Side-chain chemistry at the surface of a PaaI family thioesterase

This site on a Bradyrhizobium PaaI family thioesterase posed a mixed chemical problem: hydrophobic side chains lay among charged ones, flanked by loops with exposed backbone. A 93-residue minibinder had to complement all three. The structures and effects described here were predicted by computation and assessed at the interface, not measured.

Target: MQSSSTTSEQNGDVPDGFVTVRNAGAFADRNGPLYLRLSDSTLGFCVSSAHCNPVGVCHGGWLGTFLDMQMPLTAMREGGLESQFLLTVSLSMDFLASGAKGSWVEGQATVLKRSKTLFFIQGLAVSGGVPLLRASGVYKMVPADRSRDVPKALK

Starting binder: MSEITSRVPFRNPKNGGSVIVVELTSDDPSNKELIQAFIKALRKLVKVEYKDGNEDSEEFKKYYRELQFYKKLLKKNKVKIRSYAIPGIVEDN

Each design made replacements in the incumbent, the best binder so far, and was compared with it.

1. The first design combined L67V, Y84H and G88F. Helical Leu67 had grazed target Ala153, strand residue Tyr84 had rested on Arg77 and Gly80, and loop residue Gly88 had skimmed Arg22 through Ala24. Predicted binding was improved, and this became the incumbent. Val67 made no lasting contact and His84 kept the same partners, while Phe88 reached target Val21, Ala24, Leu36 and Leu73. Covering that hydrophobic patch probably helped, although no replacement was tested alone.

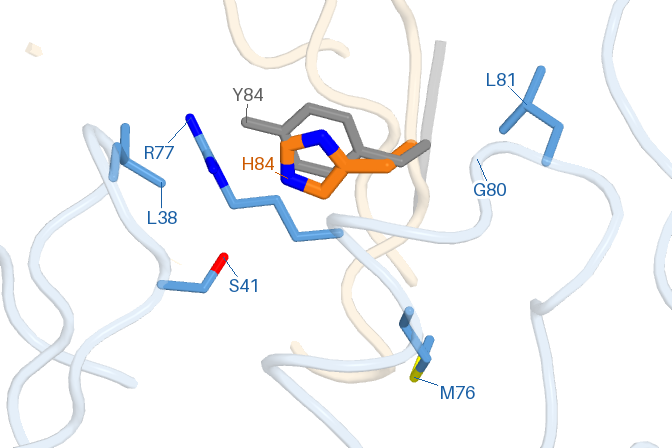
Y84H near target Met76, Arg77 and Gly80, with the old side chain gray, the new one orange and target residues blue. The close-ups each come from a single predicted structure, whose polar contacts are dashed; the text follows the consensus of the predictions, so the two can differ.

2. K14R and I89V altered loops, where Lys14 had touched target Asp149 and Ile89 had lain against Arg22 and Asn23. The ranking was essentially unchanged, so the incumbent stayed. Arg14 only brushed Asp149. Val89 kept both partners and hydrogen-bonded to their backbones, which needs no particular side chain.

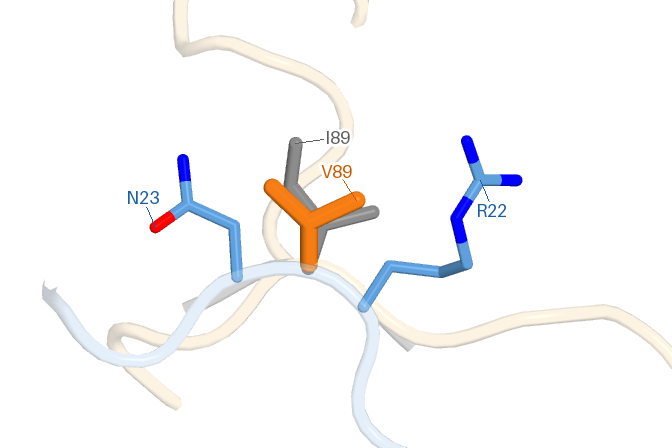
I89V beside target Arg22 and Asn23.

3. R7P and H84W replaced strand residues. Arg7 had touched target Leu38 and Ser39, near the like-charged Arg77, while His84 had met Arg77 and Gly80. Predicted binding was about the same, and neither was kept. Pro7 removed the charge clash, and Trp84 additionally reached target Ser41, Leu73 and Met76, so more contact did not guarantee a gain.

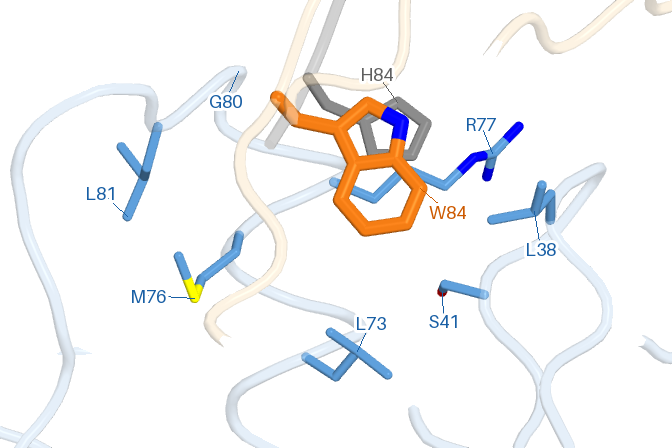
H84W among target Ser41, Leu73, Met76, Arg77 and Gly80.

4. Next came I20M, L45Y and E49N. Strand residue Ile20 had contacted target Leu81, Val150 and Leu154. In the first helix, Leu45 had touched Ala153, and Glu49 had hydrogen-bonded to the backbone of target Lys152 and Ala153. This design ranked lower. Met20 lost both leucines and the shorter Asn49 lost its hydrogen bonds; Tyr45 took over those bonds, apparently without compensating fully.

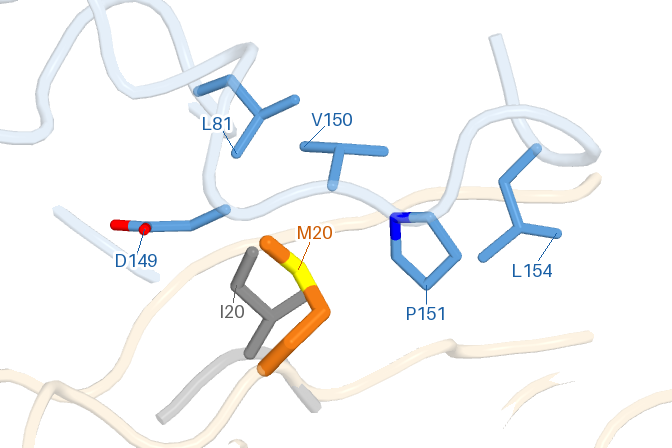
I20M near target Leu81, Val150 and Leu154.

5. I86K and F88M changed the end of the third strand and the following loop. Both original residues had touched target Leu36 and Leu73, and Phe88 also Val21 and Ala24. A large predicted loss followed, with no reliable binding pose. Placing a charge against leucines was a plausible cause, though the aromatic ring had gone too.

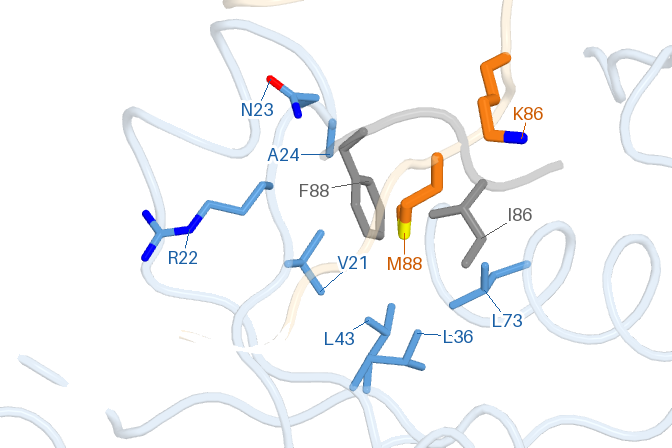
I86K and F88M near target Val21, Ala24, Leu36 and Leu73.

6. E49A and E91G removed two carboxylates. Glu49 had bonded to the target backbone at Lys152 and Ala153, and loop residue Glu91 had formed a salt bridge with Arg22. The pair was expected to reduce affinity. Ala49 lost steady contact, and Gly91 kept only a backbone hydrogen bond to target Thr20. Either loss could have mattered.

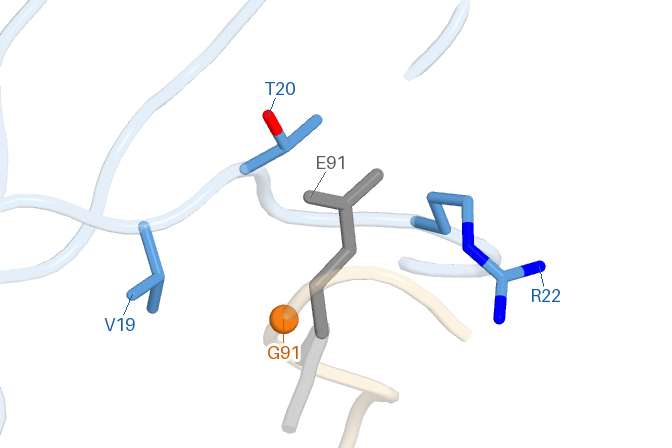
E91G beside target Thr20 and Arg22.

7. I20F, E49F and H84Q were tried together. Ile20 had touched target Leu81, Val150 and Leu154, Glu49 the backbone of Lys152 and Ala153, and His84 Arg77 and Gly80. Predicted binding was reduced. Gln84 gained hydrogen bonds to target Ser41 and the Leu73 backbone, but Phe20 left Leu81, and Phe49 could not supply glutamate's hydrogen bonds, a possible cost shared with designs 4 and 6.

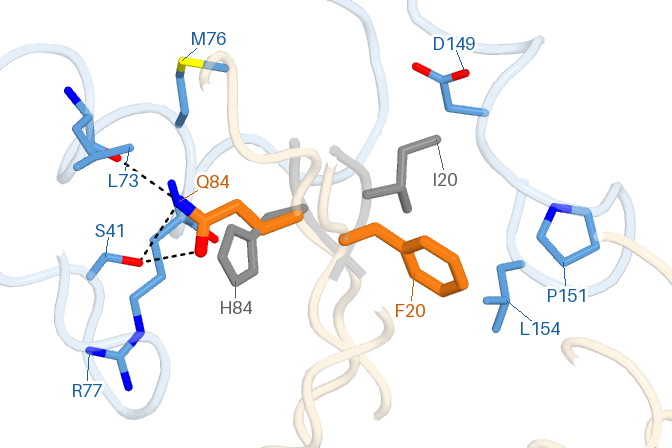
H84Q and I20F near target Ser41, Leu73, Arg77, Pro151 and Leu154.

8. E23L and E91L exchanged acids for leucines. Glu23, on the second strand, had paired with target Arg77, and Glu91 with Arg22. The result ranked lower, and its placement on the target was uncertain. Leucine cannot form salt bridges, which suggested that at least one pairing was useful.

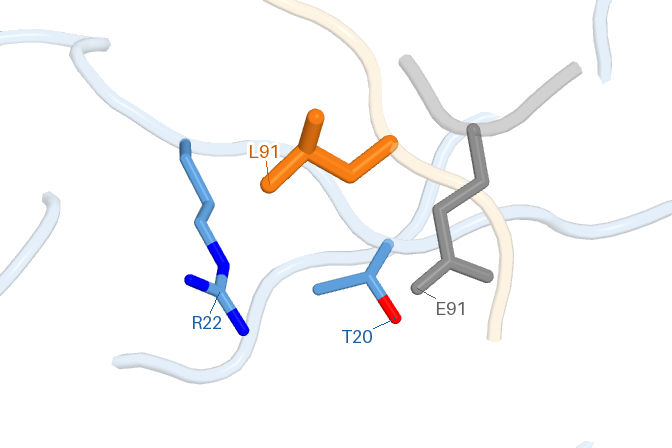
E91L near target Thr20 and Arg22.

9. This design carried E55D, F60M and E91M. Loop residue Glu55 had formed a salt bridge with target Lys152, helical Phe60 had leaned on that lysine, and Glu91 had paired with Arg22. The outcome was a predicted loss. Asp55 preserved its bridge, whereas Met60 lost steady contact and Met91 touched Arg22 without charge pairing, making the methionines the likelier causes.

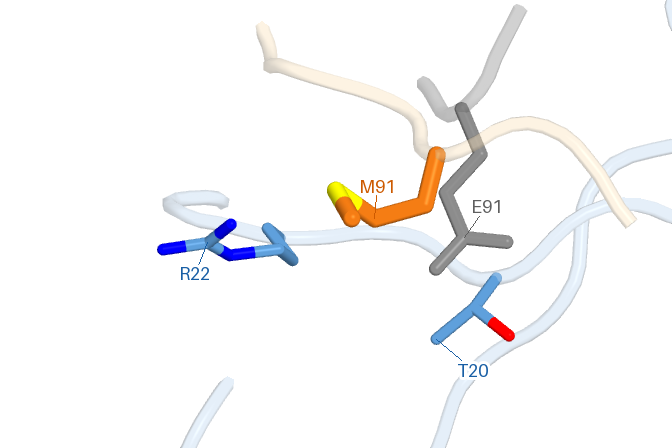
E91M beside target Thr20 and Arg22.

10. L45Y and I86K returned alongside E49M. Leu45 had touched target Ala153, Glu49 the stretch from Pro151 to Ala153, and Ile86 Leu36 and Leu73. Predicted binding was sharply reduced, and no dependable pose emerged. Lys86, shared with design 5, again came under suspicion, though the helix replacements may have contributed.

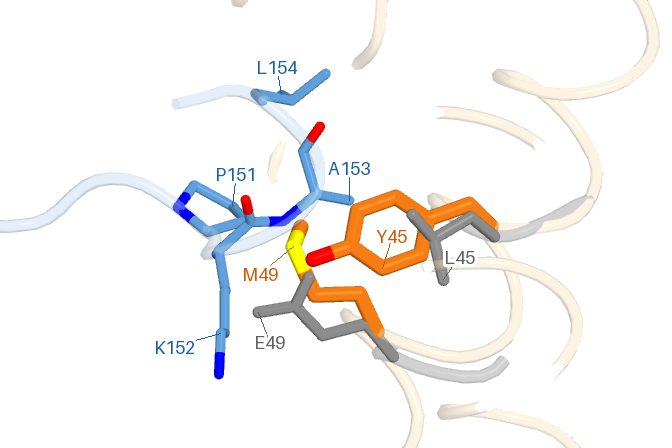
E49M and L45Y, laid onto the incumbent's pose, near target Pro151 through Leu154.

11. R7E was paired with L45F. Arg7 had touched target Leu38 and Ser39 close to Arg77, and Leu45 had met only Ala153. A large predicted gain made this the incumbent. Glu7 kept its contacts without the repulsion, Phe45 covered target Lys152 and Ala153, and binder Ser18 gained hydrogen bonds to target Arg146 and Asp149. Since removing Arg7 had brought no net gain in design 3, the new acid or ring may have mattered more, though the tyrosine designs showed that a ring at 45 was no guarantee.

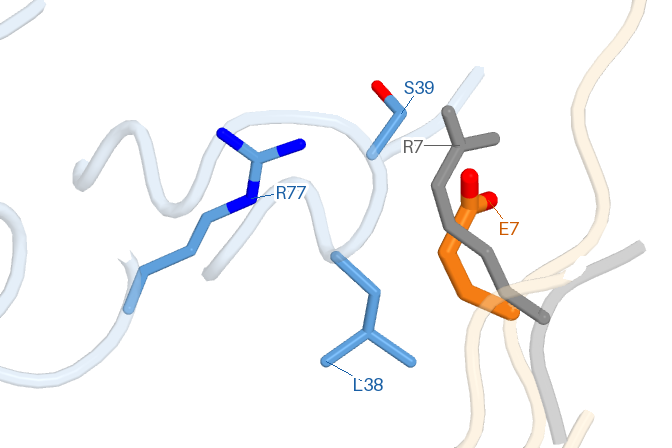
R7E near target Leu38, Ser39 and Arg77.

12. In F10Y and E55D, strand residue Phe10 had rested on target Pro151, and Glu55 had paired with Lys152. The design ranked far lower. Both interactions survived and Tyr10 added target Asp149, but binder Ser18 lost its bonds to Arg146 and Asp149. The hydroxyl may have disturbed that network; the contacts did not readily explain so large a drop.

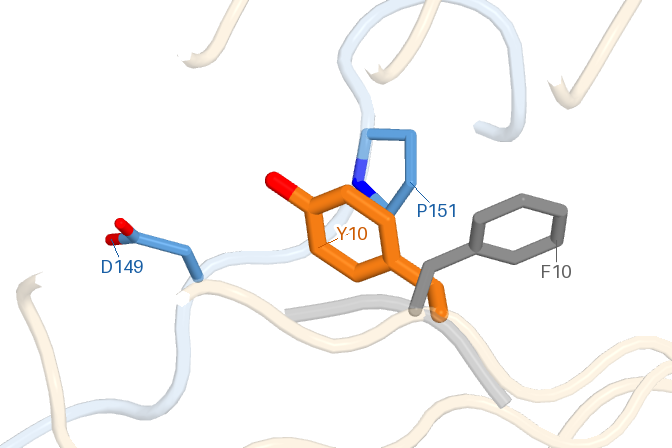
F10Y beside target Asp149 and Pro151.

13. E7R, R82H and I86Q all lay on strands. Glu7 had touched target Leu38 and Ser39, Arg82 had hydrogen-bonded to the backbone of Arg77 and Glu78, and Ile86 had contacted Leu73. These were expected to reduce affinity greatly, and no pose could be trusted. Restored repulsion, a shorter donor and a polar group against leucine were all possible causes.

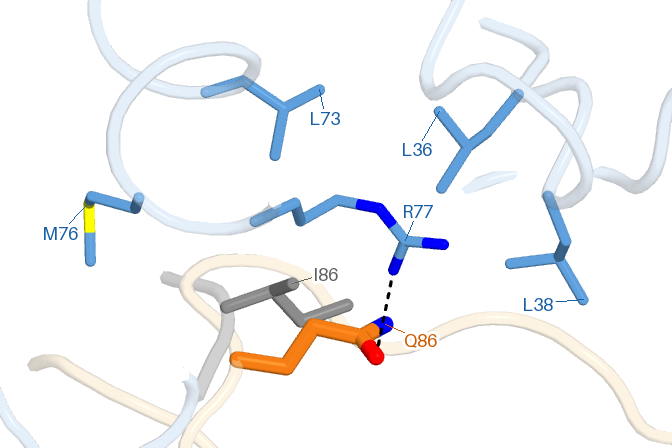
I86Q near target Leu36, Leu73 and Met76.

14. F88Q and V90N put amides in the last loop. Phe88 had covered target Val21, Ala24, Leu43 and Leu73, and Val90 had touched Val19 and Val21. Predicted binding fell steeply. The binder shifted, with Gln88 hydrogen-bonding to target Arg22 and Asn23, and Asn90 to Thr20. These bonds apparently could not substitute for hydrophobic burial.

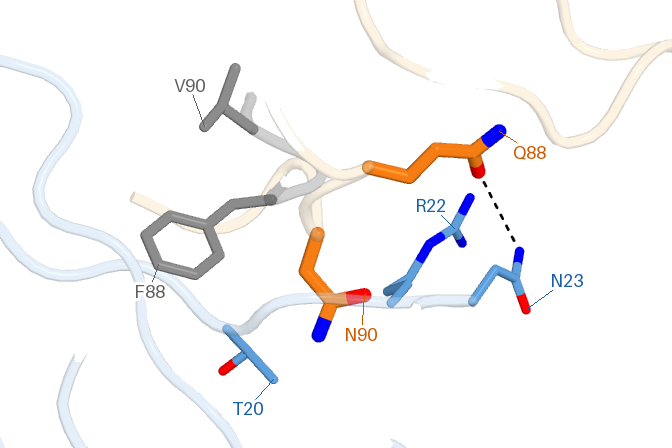
F88Q and V90N near target Thr20, Arg22 and Asn23, with the old binder laid onto the new pose.

15. F45K and Y64N changed two helices. Phe45 had covered target Lys152 and Ala153, and Tyr64 had touched Ala153. The predicted loss was large. Lys45 only grazed those partners and Asn64 made no lasting contact, suggesting that this target segment favored broad nonpolar surfaces.

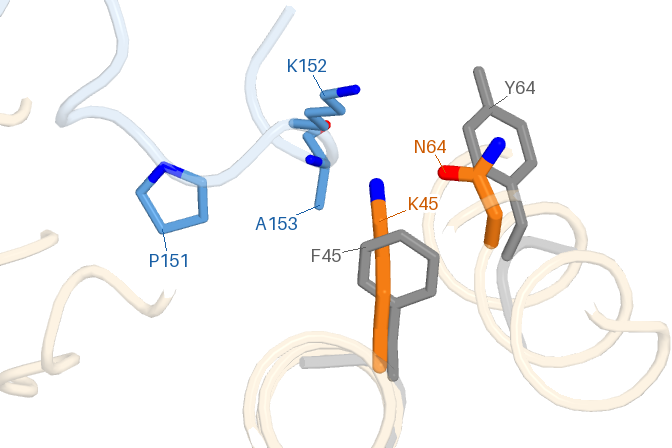
F45K and Y64N near target Pro151, Lys152 and Ala153.

16. V22A, F88E and V90A came next. Strand residue Val22 had touched target Leu154, Phe88 the patch around Leu73, and Val90 Val19 and Val21. This combination ranked much lower and gave no credible pose. Two hydrophobic side chains had shrunk, and burying a carboxylate at 88 would probably have been costly.

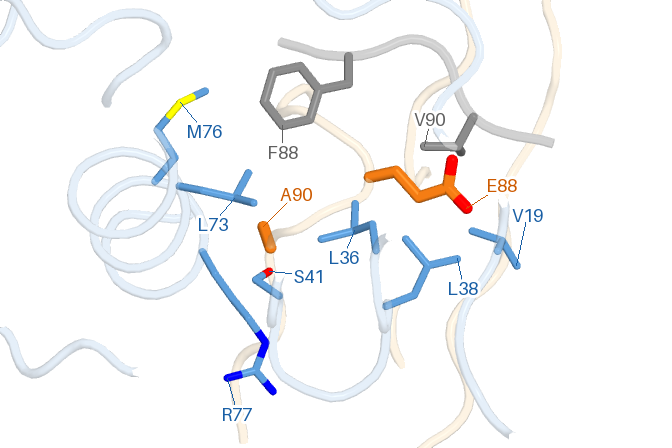
F88E and V90A, laid onto the incumbent's pose, near target Val19, Leu36 and Leu73.

17. N15T and E91D were loop replacements. Asn15 had made no steady contact, while Glu91 had touched target Thr20 and paired with Arg22. They were expected to enhance affinity and were carried forward. Thr15 likewise made no lasting contact; Asp91 kept the salt bridge and the backbone bond to Thr20. A shorter acid might pair with less loss of flexibility, but the contacts left the gain unexplained.

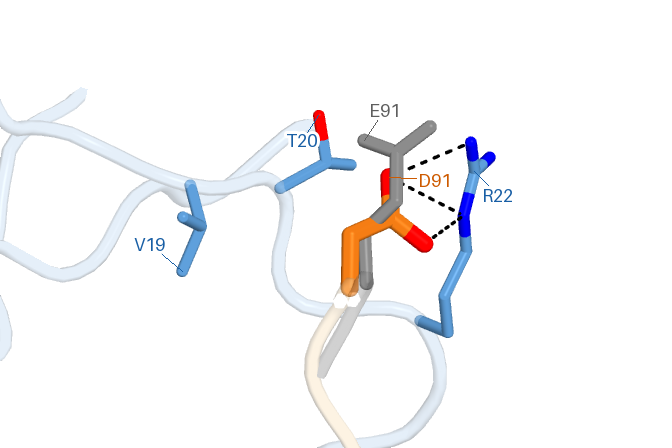
E91D beside target Thr20 and Arg22.

18. S83T and I89T introduced threonines. Strand residue Ser83 had touched target Leu81, and Ile89 had lain against Arg22 and Asn23, bonding to both backbones. Predicted binding was greatly reduced. Thr83 kept its contact, while Thr89 traded nonpolar packing for side-chain hydrogen bonds, and binder Phe88 lost target Leu43. As the similarly sized valine had been tolerated, polarity at 89 was a plausible cause.

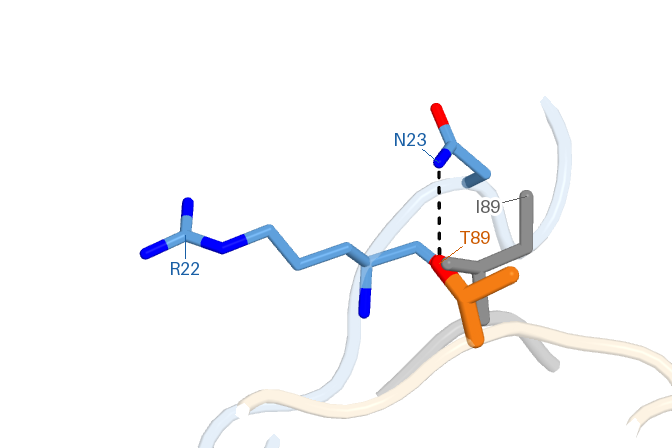
I89T beside target Arg22 and Asn23.

Design 17 was the best overall. It carried R7E, N15T, L45F, L67V, Y84H, G88F and E91D, and ranked far above the starting binder, with a confidently predicted interface.

Final binder: MSEITSEVPFRNPKTGGSVIVVELTSDDPSNKELIQAFIKALRKFVKVEYKDGNEDSEEFKKYYREVQFYKKLLKKNKVKIRSHAIPFIVDDN

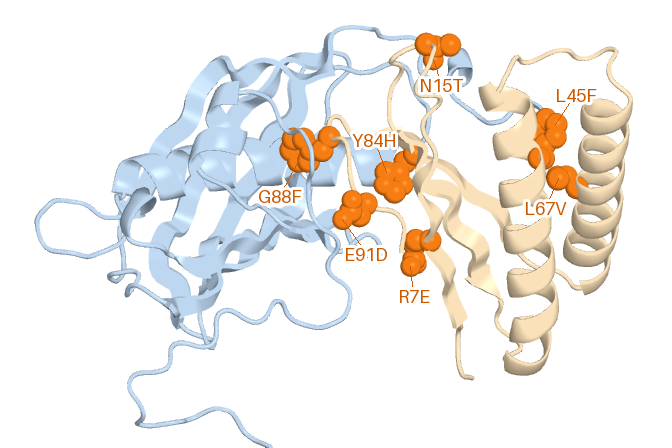
The final complex, with the target pale blue, the binder pale orange and side chains differing from the start as orange spheres.

Although replacements were always tested in groups, the predictions favored a consistent pattern. Binder Ile86, Phe88 and Val90 supplied hydrophobic cover for target Leu73, Leu43, Val21 and Val19, while a nonpolar residue at 89 lay along Arg22 and Asn23. Around target Val150 through Leu154, the preferred binder residues were Phe10, Ile20, Phe45 and Tyr64, with Glu49 reaching the backbone. Acids at binder positions 23, 55 and 91 suited target Arg77, Lys152 and Arg22, and glutamate was favored at 7. The predictions argued against polar or charged groups at 86 and 88 through 90, lysine at 45, and giving up the carboxylates at 49 and 91.